# Fitting a nanobody to a charged and greasy surface

The site on this target, a putative transcriptional regulator from Pseudomonadota, mixes charged side chains with hydrophobic ones across helices and loops. The difficulty is that covering a greasy patch also strips water from the polar groups beside it, a cost any binder has to repay.

Target sequence: MTTLADVADLLRSVRREAGLSQEALAQRAGVSRTTVARMETLAKGDMSVSVLLRLLETAGYDLKPVKQGYVRTVEDILAEQRRGDGP

Starting nanobody: QVQLVESGGGLVQPGGSLRLSCAASGRLADYLYLFVLAWFRQAPGQGLEAVATIDPFGLYTLYADSVKGRFTISRDNSKNTLYLQMNSLRAEDTAVYYCAAIHIYRPGVMYWGQGTLVTVSS

Here is the predicted structure of the unmutated complex.
């Protein structure tokens, strides 16, 4: 089961992939740097979905529900591998 | 450049066990939660075969039918490391094993290790 800690780690990964500091992400998203820091560490043990959406979208990502059984997505990834280069 | 490095391969007798590791470094380690991690293998004279995959959060795994019940994939994101525990090894498991990181959201973005040789022979 995906936990809030997993989501916090995902948010940090999305920000770092984009090459953004917490301050830069916060500024672009219209929130405080402290808000970004608290969400990435779960300092309050919870997180606002509206803020999460704003941060993800600012970093170029959407939030969508998916059905349990991620197994089928992995088969899609394997099909992509066949079209791309292997080792 | 971002690297994936496999280790733990070697020579083992049938019925034996090995544990493979794959360490992510550089920028890839910074955002590993964006990637499915996987083990692939290539036996001599054969094509590349997907062995096992694990989602970013460790919730879902997929195994090739030929290894189900014998191999276990796991990941430790705090150490940026992927593992493959291989038990009850058979001669047909002989192959070069490759670690791969596959971006969930950006099609075609993937990284490969250089491979580690596993030989199962009496």
């Amino acid at each position: 089961m995906t936990t809030l800690a997993d989501v916090a780690d995902l948010l940090r990964s999305v920000r770092r992939e984009a090459g953004l500091s917490q301050e830069a992400l916060a500024q672009r998203a219209g929130v405080s740097r402290t808000t970004v820091a608290r969400m990435e560490t779960l300092a309050k043990g919870d997180m606002s979905v509206s803020v999460l959406l704003r941060l993800l979208e600012t970093a170029g990502y959407d939030l969508k529900p998916v059905k349990q059984g991620y197994v089928r997505t992995v088969e899609d990834i394997l099909a992509e591998q066949r079209r791309g280069d292997g080792p | 450049q971002v690297q994936l490095v496999e280790s733990g391969g070697g020579l083992v007798q049938p019925g034996g066990s090995l544990r493979l590791s794959c360490a992510a470094s550089g920028r890839l380690a910074d955002y590993l939660y964006l990637f499915v991690l996987a083990w692939f293998r290539q036996a001599p004279g054969q094509g590349l075969e997907a062995v096992a995959t694990i989602d970013p959060f460790g919730l879902y795994t997929l195994y090739a039918d030929s290894v189900k019940g014998r191999f276990t994939i796991s990941r430790d994101n705090s150490k940026n490391t992927l593992y493959l525990q291989m038990n009850s090894l058979r001669a047909e498991d002989t192959a070069v094993y490759y670690c791969a990181a596959i971006h969930i959201y950006r099609p075609g973005v993937m990284y490969w290790g250089q491979g580690t040789l596993v030989t199962v022979s009496s």

The structures here are computed rather than measured, so read every effect on binding as a prediction. Numbering runs sequentially along each chain and follows no antibody scheme. Each candidate is built on the baseline, meaning the best design so far, and its substitutions carry forward only if it becomes the new baseline.

## CDR1 along the N-terminal helix

Y31H replaces a CDR1 tyrosine that lies against the target's Ser13 and Glu17. Its predicted effect, relative to the baseline, is to reduce binding. His31 cannot be placed with confidence, so the contacts offer no explanation, though a smaller, more polar ring might cover the helix less well.

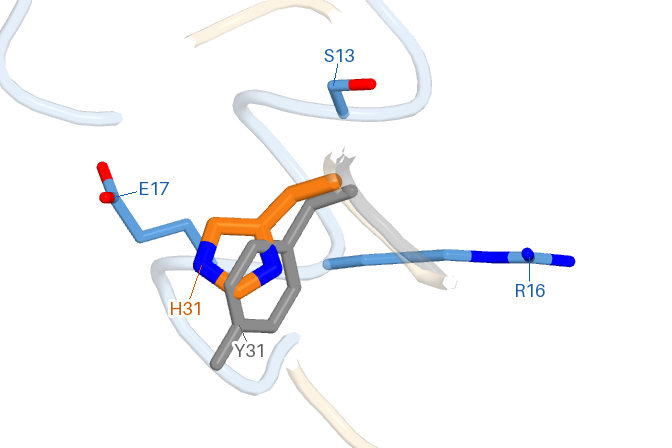
Y31H, with the old side chain in gray, the new one in orange, and target Ser13, Arg16 and Glu17 in blue. The close-ups each come from a single predicted structure, whose polar contacts are dashed; the discussion ignores those that don't recur across predictions.

Y33Q removes a ring that hydrogen-bonds to target Asp9 and rests on both Asp9 and Leu10. The computed call is that binding is flat. Gln33 only grazes this stretch of helix, which suggests that the tyrosine's contacts, hydrogen bond included, bring little net benefit. Tyr33 stays.

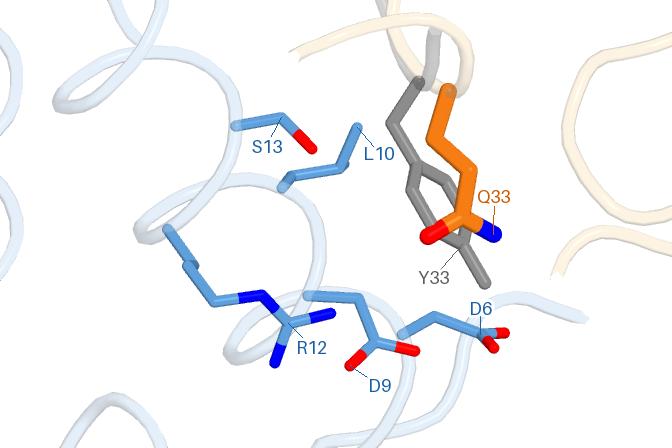
Y33Q beside target Asp9, Leu10, Arg12 and Ser13.

R27G deletes a CDR1 side chain that just brushes target Arg16 and Glu17. Versus the baseline, this candidate is predicted to be about as good a binder. Gly27 makes no lasting contact, and there was presumably little to lose. The baseline keeps Arg27.

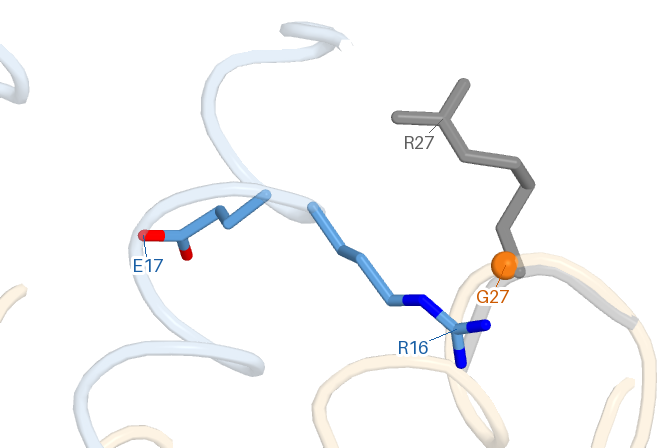
R27G near target Arg16 and Glu17.

## CDR2, CDR3 and the two ends of the helix

L59R changes a CDR2 leucine that sits on Met1 and Thr2, at the very start of the target chain. In the model, the candidate binds far better. Arg59 forms a salt bridge with target Asp6, and pairing with a carboxylate on the helix is probably worth more than a hydrophobic touch on the terminal loop. This becomes the baseline.

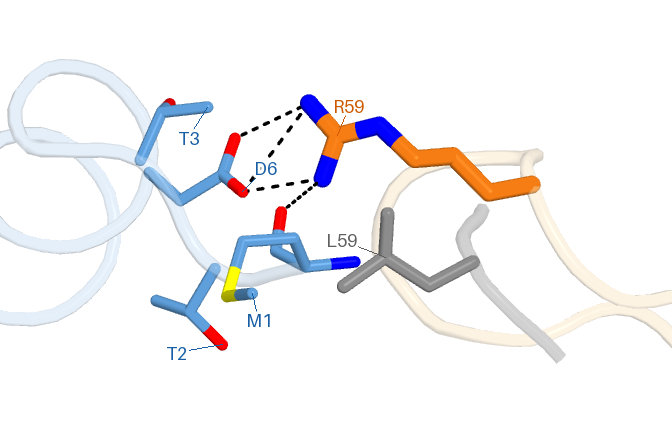
L59R with target Met1, Thr2, Thr3 and Asp6.

R106Y puts an aromatic ring in place of the CDR3 arginine that forms a salt bridge with target Glu17. The candidate is expected to bind far less tightly than the baseline. Tyr106 has no reliable modelled position, but a neutral side chain cannot supply the ion pair, and that is the likely cost.

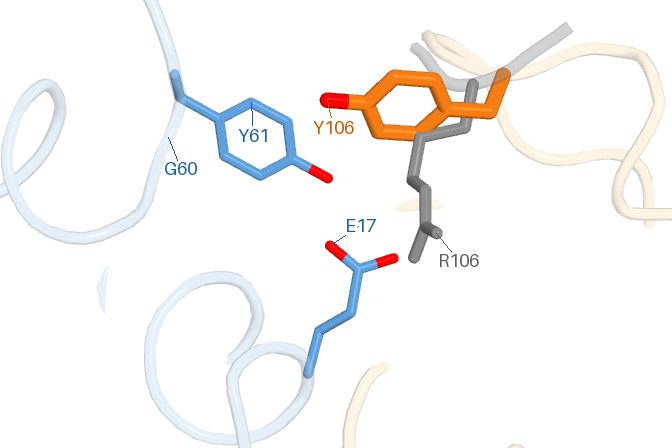
R106Y with target Glu17, Gly60 and Tyr61.

R27Y, L34V and Y105A come together. In the current baseline, the binder's Arg27 hydrogen-bonds to the backbone of target Arg16 and Glu17, its Leu34 nestles among target Ser13, Val14 and Glu17, and its Tyr105 leans on target Tyr61. The set is predicted to be strongly unfavorable for binding. Tyr27 has no stable partner, Val34 reaches only Ser13, and Ala105 hardly meets Tyr61, although binder Tyr33 picks up target Leu10. All three substitutions shed contact, so none can be singled out.

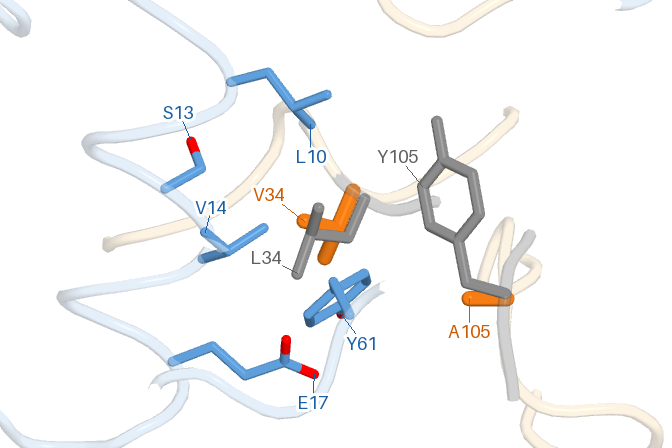
L34V and Y105A with target Leu10, Ser13, Val14, Glu17 and Tyr61.

I104D places an acid in CDR3 where isoleucine has no consistent contact with the target. What it does to computed binding is essentially nothing. Asp104 gains a salt bridge to target Arg72, while binder Tyr105 gains target Leu10 and binder Leu62 loses target Thr73. The new ion pair may only just repay the cost of desolvating its charges. Ile104 stays.

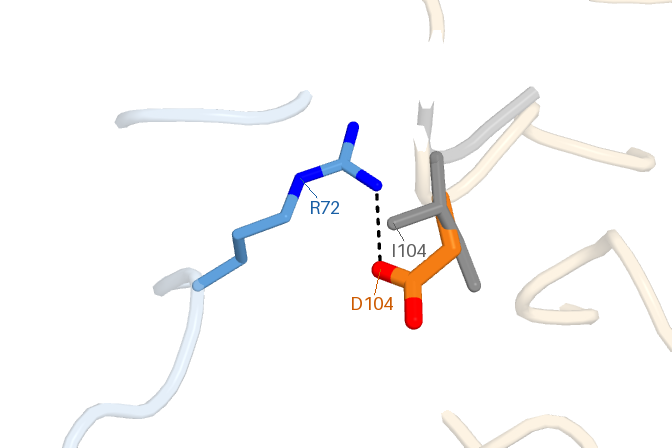
I104D beside target Arg72.

## Aromatic side chains around the helix face

Y33F, F57L and Y60F alter rings in CDR1 and CDR2: Tyr33 touches target Asp9, Phe57 covers target Asp6 and Leu10, and Tyr60 meets target Val71. The prediction here is that binding is down. Phe33 contacts both Asp9 and Leu10, but Leu57 retains only Asp6, and Phe60 loses its hold on the target. The CDR2 losses are plausible causes, though neither is tested alone.

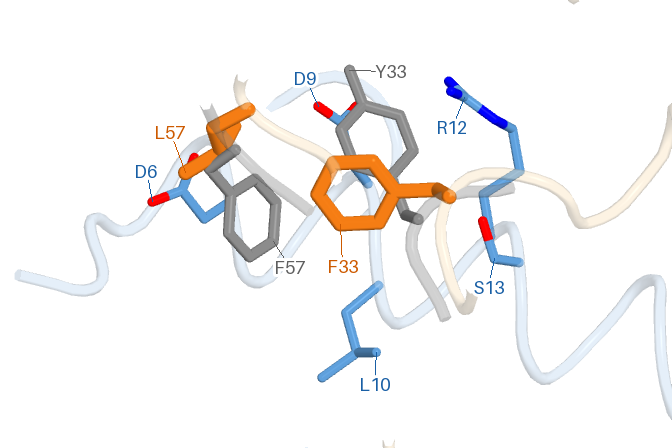
Y33F and F57L with target Asp6, Asp9, Leu10, Arg12 and Ser13.

Y33N swaps the tyrosine resting on target Asp9 for a short amide. Against the baseline, it is modelled as a roughly equal binder. Asn33 hydrogen-bonds to target Ser13 instead. As with glutamine, the position seems not to need a ring, but the substitution is not kept.

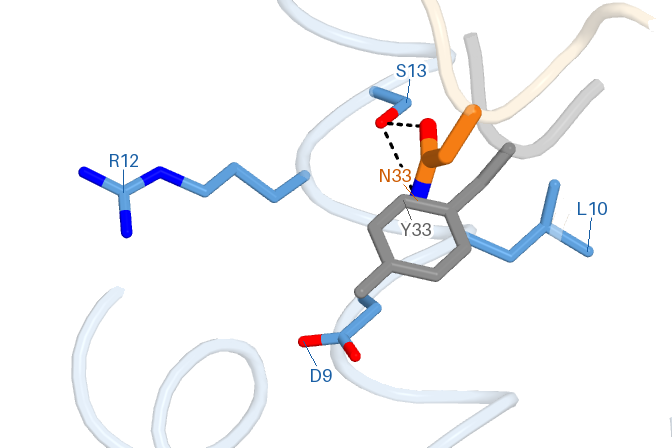
Y33N with target Asp9, Leu10, Arg12 and Ser13.

Y31E introduces a carboxylate where tyrosine covers target Ser13 and Glu17. This candidate is predicted to bind far worse. Glu31 lies against Arg16 and Glu17, bringing its negative charge close to that of Glu17. Repulsion probably compounds the loss of the ring, and added contacts from binder Tyr33 to target Leu10 and binder Ala50 to target Leu78 do not make up for it.

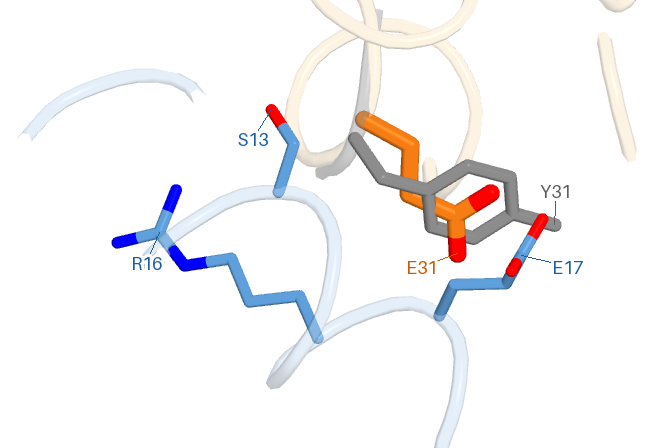
Y31E with target Ser13, Arg16 and Glu17.

F57H, L62W and R106K change the phenylalanine over target Asp6 and Leu10, the leucine against target Val71 and Thr73, and the arginine paired with target Glu17. The candidate is expected to bind about as well as the baseline, and is not adopted. His57 touches Asp6 and Asp9, Trp62 shifts to target Val74, and binder Tyr105 gains Leu10. Lys106 preserves the salt bridge, which fits the idea that positive charge is what counts there, although opposing effects could be cancelling.

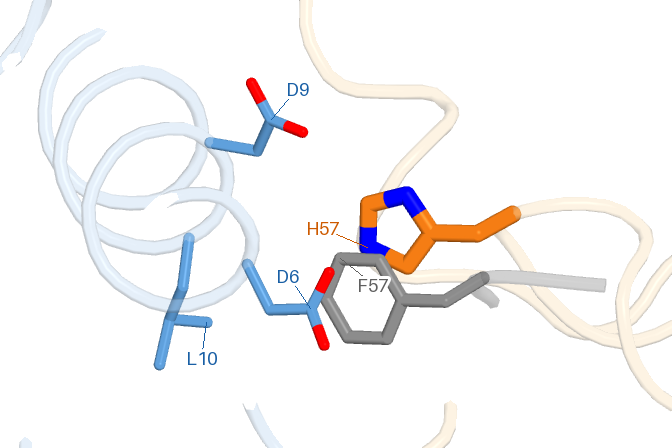
F57H with target Asp6, Asp9 and Leu10.

Y105W enlarges the CDR3 ring that leans on target Tyr61. The substitution is computed to be unfavorable for binding. Trp105 keeps Tyr61 and adds target Leu10, so the contacts do not explain the drop. Touching more of the target is no guarantee of a better fit.

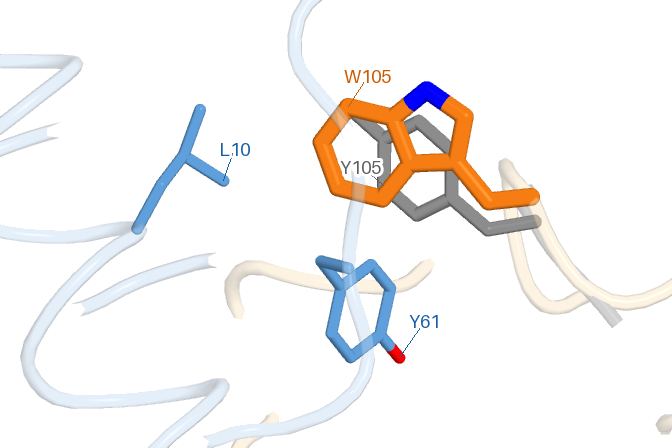
Y105W with target Leu10 and Tyr61.

## The CDR1 footprint from Asp9 to Glu17 of the target

Y31I, Y33L and L62Y replace the tyrosine on target Ser13 and Glu17, the tyrosine on target Asp9, and the CDR2 leucine on target Val71 and Thr73. In the model this candidate binds better, and all three pass into the baseline. Ile31 contacts target Arg16 and Glu17, Leu33 stays on Asp9, and Tyr62 moves to target Val74. Binder Arg27 loses its hydrogen bond to the Arg16 backbone. This comparison alone cannot say which substitution helps.

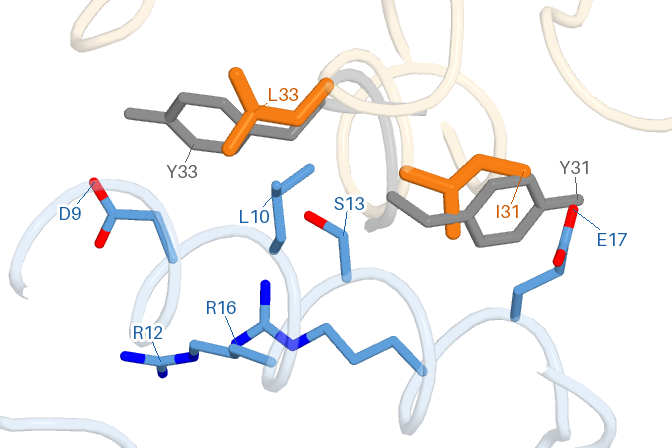
Y31I and Y33L with target Asp9, Leu10, Ser13, Arg16 and Glu17.

I31Y puts tyrosine back in place of the isoleucine touching target Arg16 and Glu17. The candidate is expected to bind more tightly, and it becomes the baseline. Tyr31 again covers target Ser13 and Glu17, and binder Leu33 now reaches target Leu10, while binder Tyr60 loses target Gly69. Tyrosine has now outranked histidine, glutamate and isoleucine, perhaps because its broad, neutral ring suits this surface. The preceding gain therefore probably came in spite of Ile31.

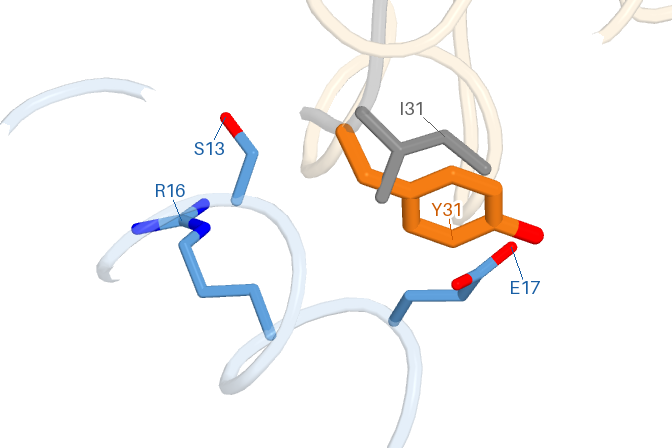
I31Y with target Ser13, Arg16 and Glu17.

L34H puts a polar ring where leucine nestles among target Ser13, Val14 and Glu17. The computed call is that binding is sharply down. His34 keeps those neighbors and hydrogen-bonds to target Ser13, Glu17, Tyr61 and the Val14 backbone, while binder Leu33 takes over the Ser13 contact from Tyr31. Burying histidine likely costs more than those bonds return, and disturbing Tyr31 may add to the bill.

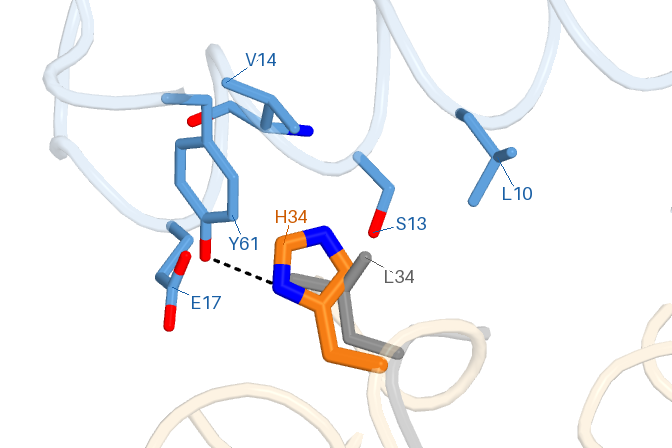
L34H with target Leu10, Ser13, Val14, Glu17 and Tyr61.

## The target's C-terminal segment

Y62L returns leucine to the CDR2 position where tyrosine touches target Val74. Versus the baseline, this is predicted to be about as good a binder, so Tyr62 stays. Leu62 settles on target Val71 and Thr73, and binder Ala50 gains target Leu78. With position 62 apparently indifferent to this swap and Tyr31 restored, Y33L is the likely source of the gain from the earlier triple substitution. Leucine may simply fit better over target Asp9 and Leu10.

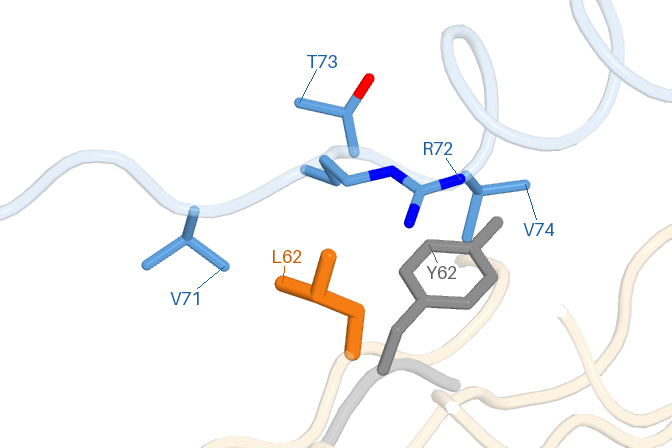
Y62L with target Val71, Arg72, Thr73 and Val74.

M110P replaces a CDR3 methionine lying along target Gln81 and Asp85. Its modelled effect is to reduce binding. Pro110 keeps only Gln81, and the framework loses contact too: Leu48 and Tyr98 with target Pro87, and Trp112 with target Gly86. A short, rigid proline may leave the target's tail less well seated.

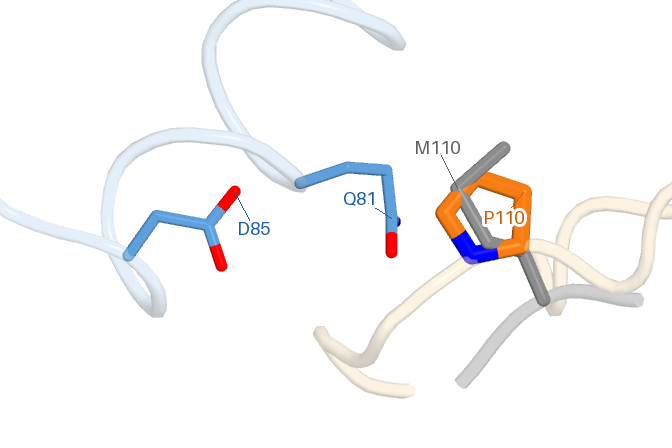
M110P with target Gln81 and Asp85.

Y62F, Y105L and G108A change the tyrosine on target Val74, the tyrosine on target Tyr61, and a CDR3 glycine that skims target Arg83 and Asp85. Together they are predicted to be highly unfavorable for binding. Phe62 shifts to target Thr73, Leu105 still meets Tyr61, and Ala108 lightly brushes target Gln81. Binder Tyr60 and His103 gain contact with target Gly69 and Tyr61, respectively. Nothing here clearly explains so large a drop, and no single substitution can be blamed.

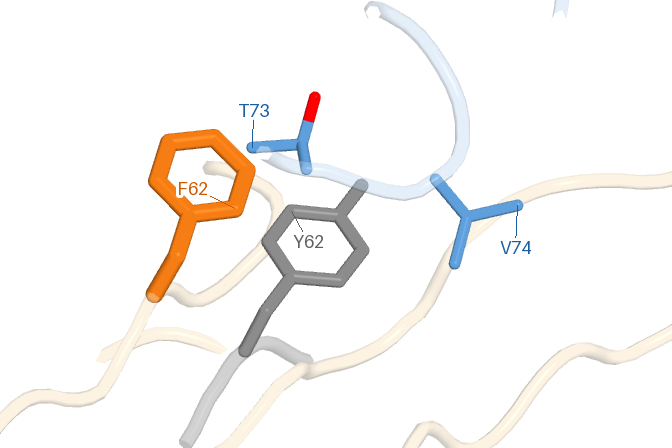
Y62F with target Thr73 and Val74.

## The interface as a whole

The best design overall is the baseline reached with I31Y. It differs from the start by Y33L, L59R and L62Y and is predicted to bind far better, with moderate confidence in the modelled interface.

Final sequence: QVQLVESGGGLVQPGGSLRLSCAASGRLADYLLLFVLAWFRQAPGQGLEAVATIDPFGRYTYYADSVKGRFTISRDNSKNTLYLQMNSLRAEDTAVYYCAAIHIYRPGVMYWGQGTLVTVSS

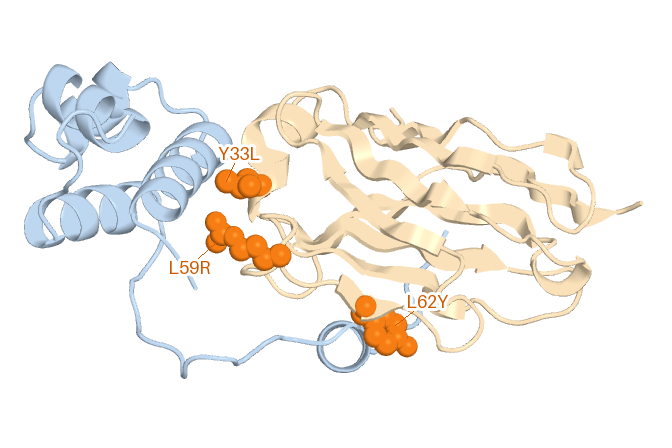
The whole final complex, with the target in pale blue, the binder in pale orange, and side chains that differ from the start as orange spheres.

The predictions favor positive charges facing the acids at either end of the target's N-terminal helix: Arg59 for Asp6 and Arg106 for Glu17, with lysine a possible stand-in at 106. Along that helix they favor the binder's Tyr31 over Ser13 and Glu17, Leu33 over Asp9 and Leu10, and a nonpolar Leu34 long enough to reach Val14. Tyrosine also looks safest at 105, against target Tyr61, since every candidate that changes it ranks lower, although only tryptophan is tested alone.

Toward the target's C terminus, the models favor methionine over proline at 110, with framework Leu48, Tyr98 and Trp112 gathered around target Pro87. Other modelled contacts go untested, including binder Asp30 with target Arg16, His103 with target Glu17, Ile102 with target Ile77, and Phe40 with target Leu78. Binder positions 27, 62 and 104 appear more forgiving.

The predictions argue against an acid at 31, a neutral ring in place of the charge at 106, and histidine at 34. They also give no automatic reward for a new hydrogen bond or salt bridge, which seems to help only when it outweighs the packing and hydration it displaces.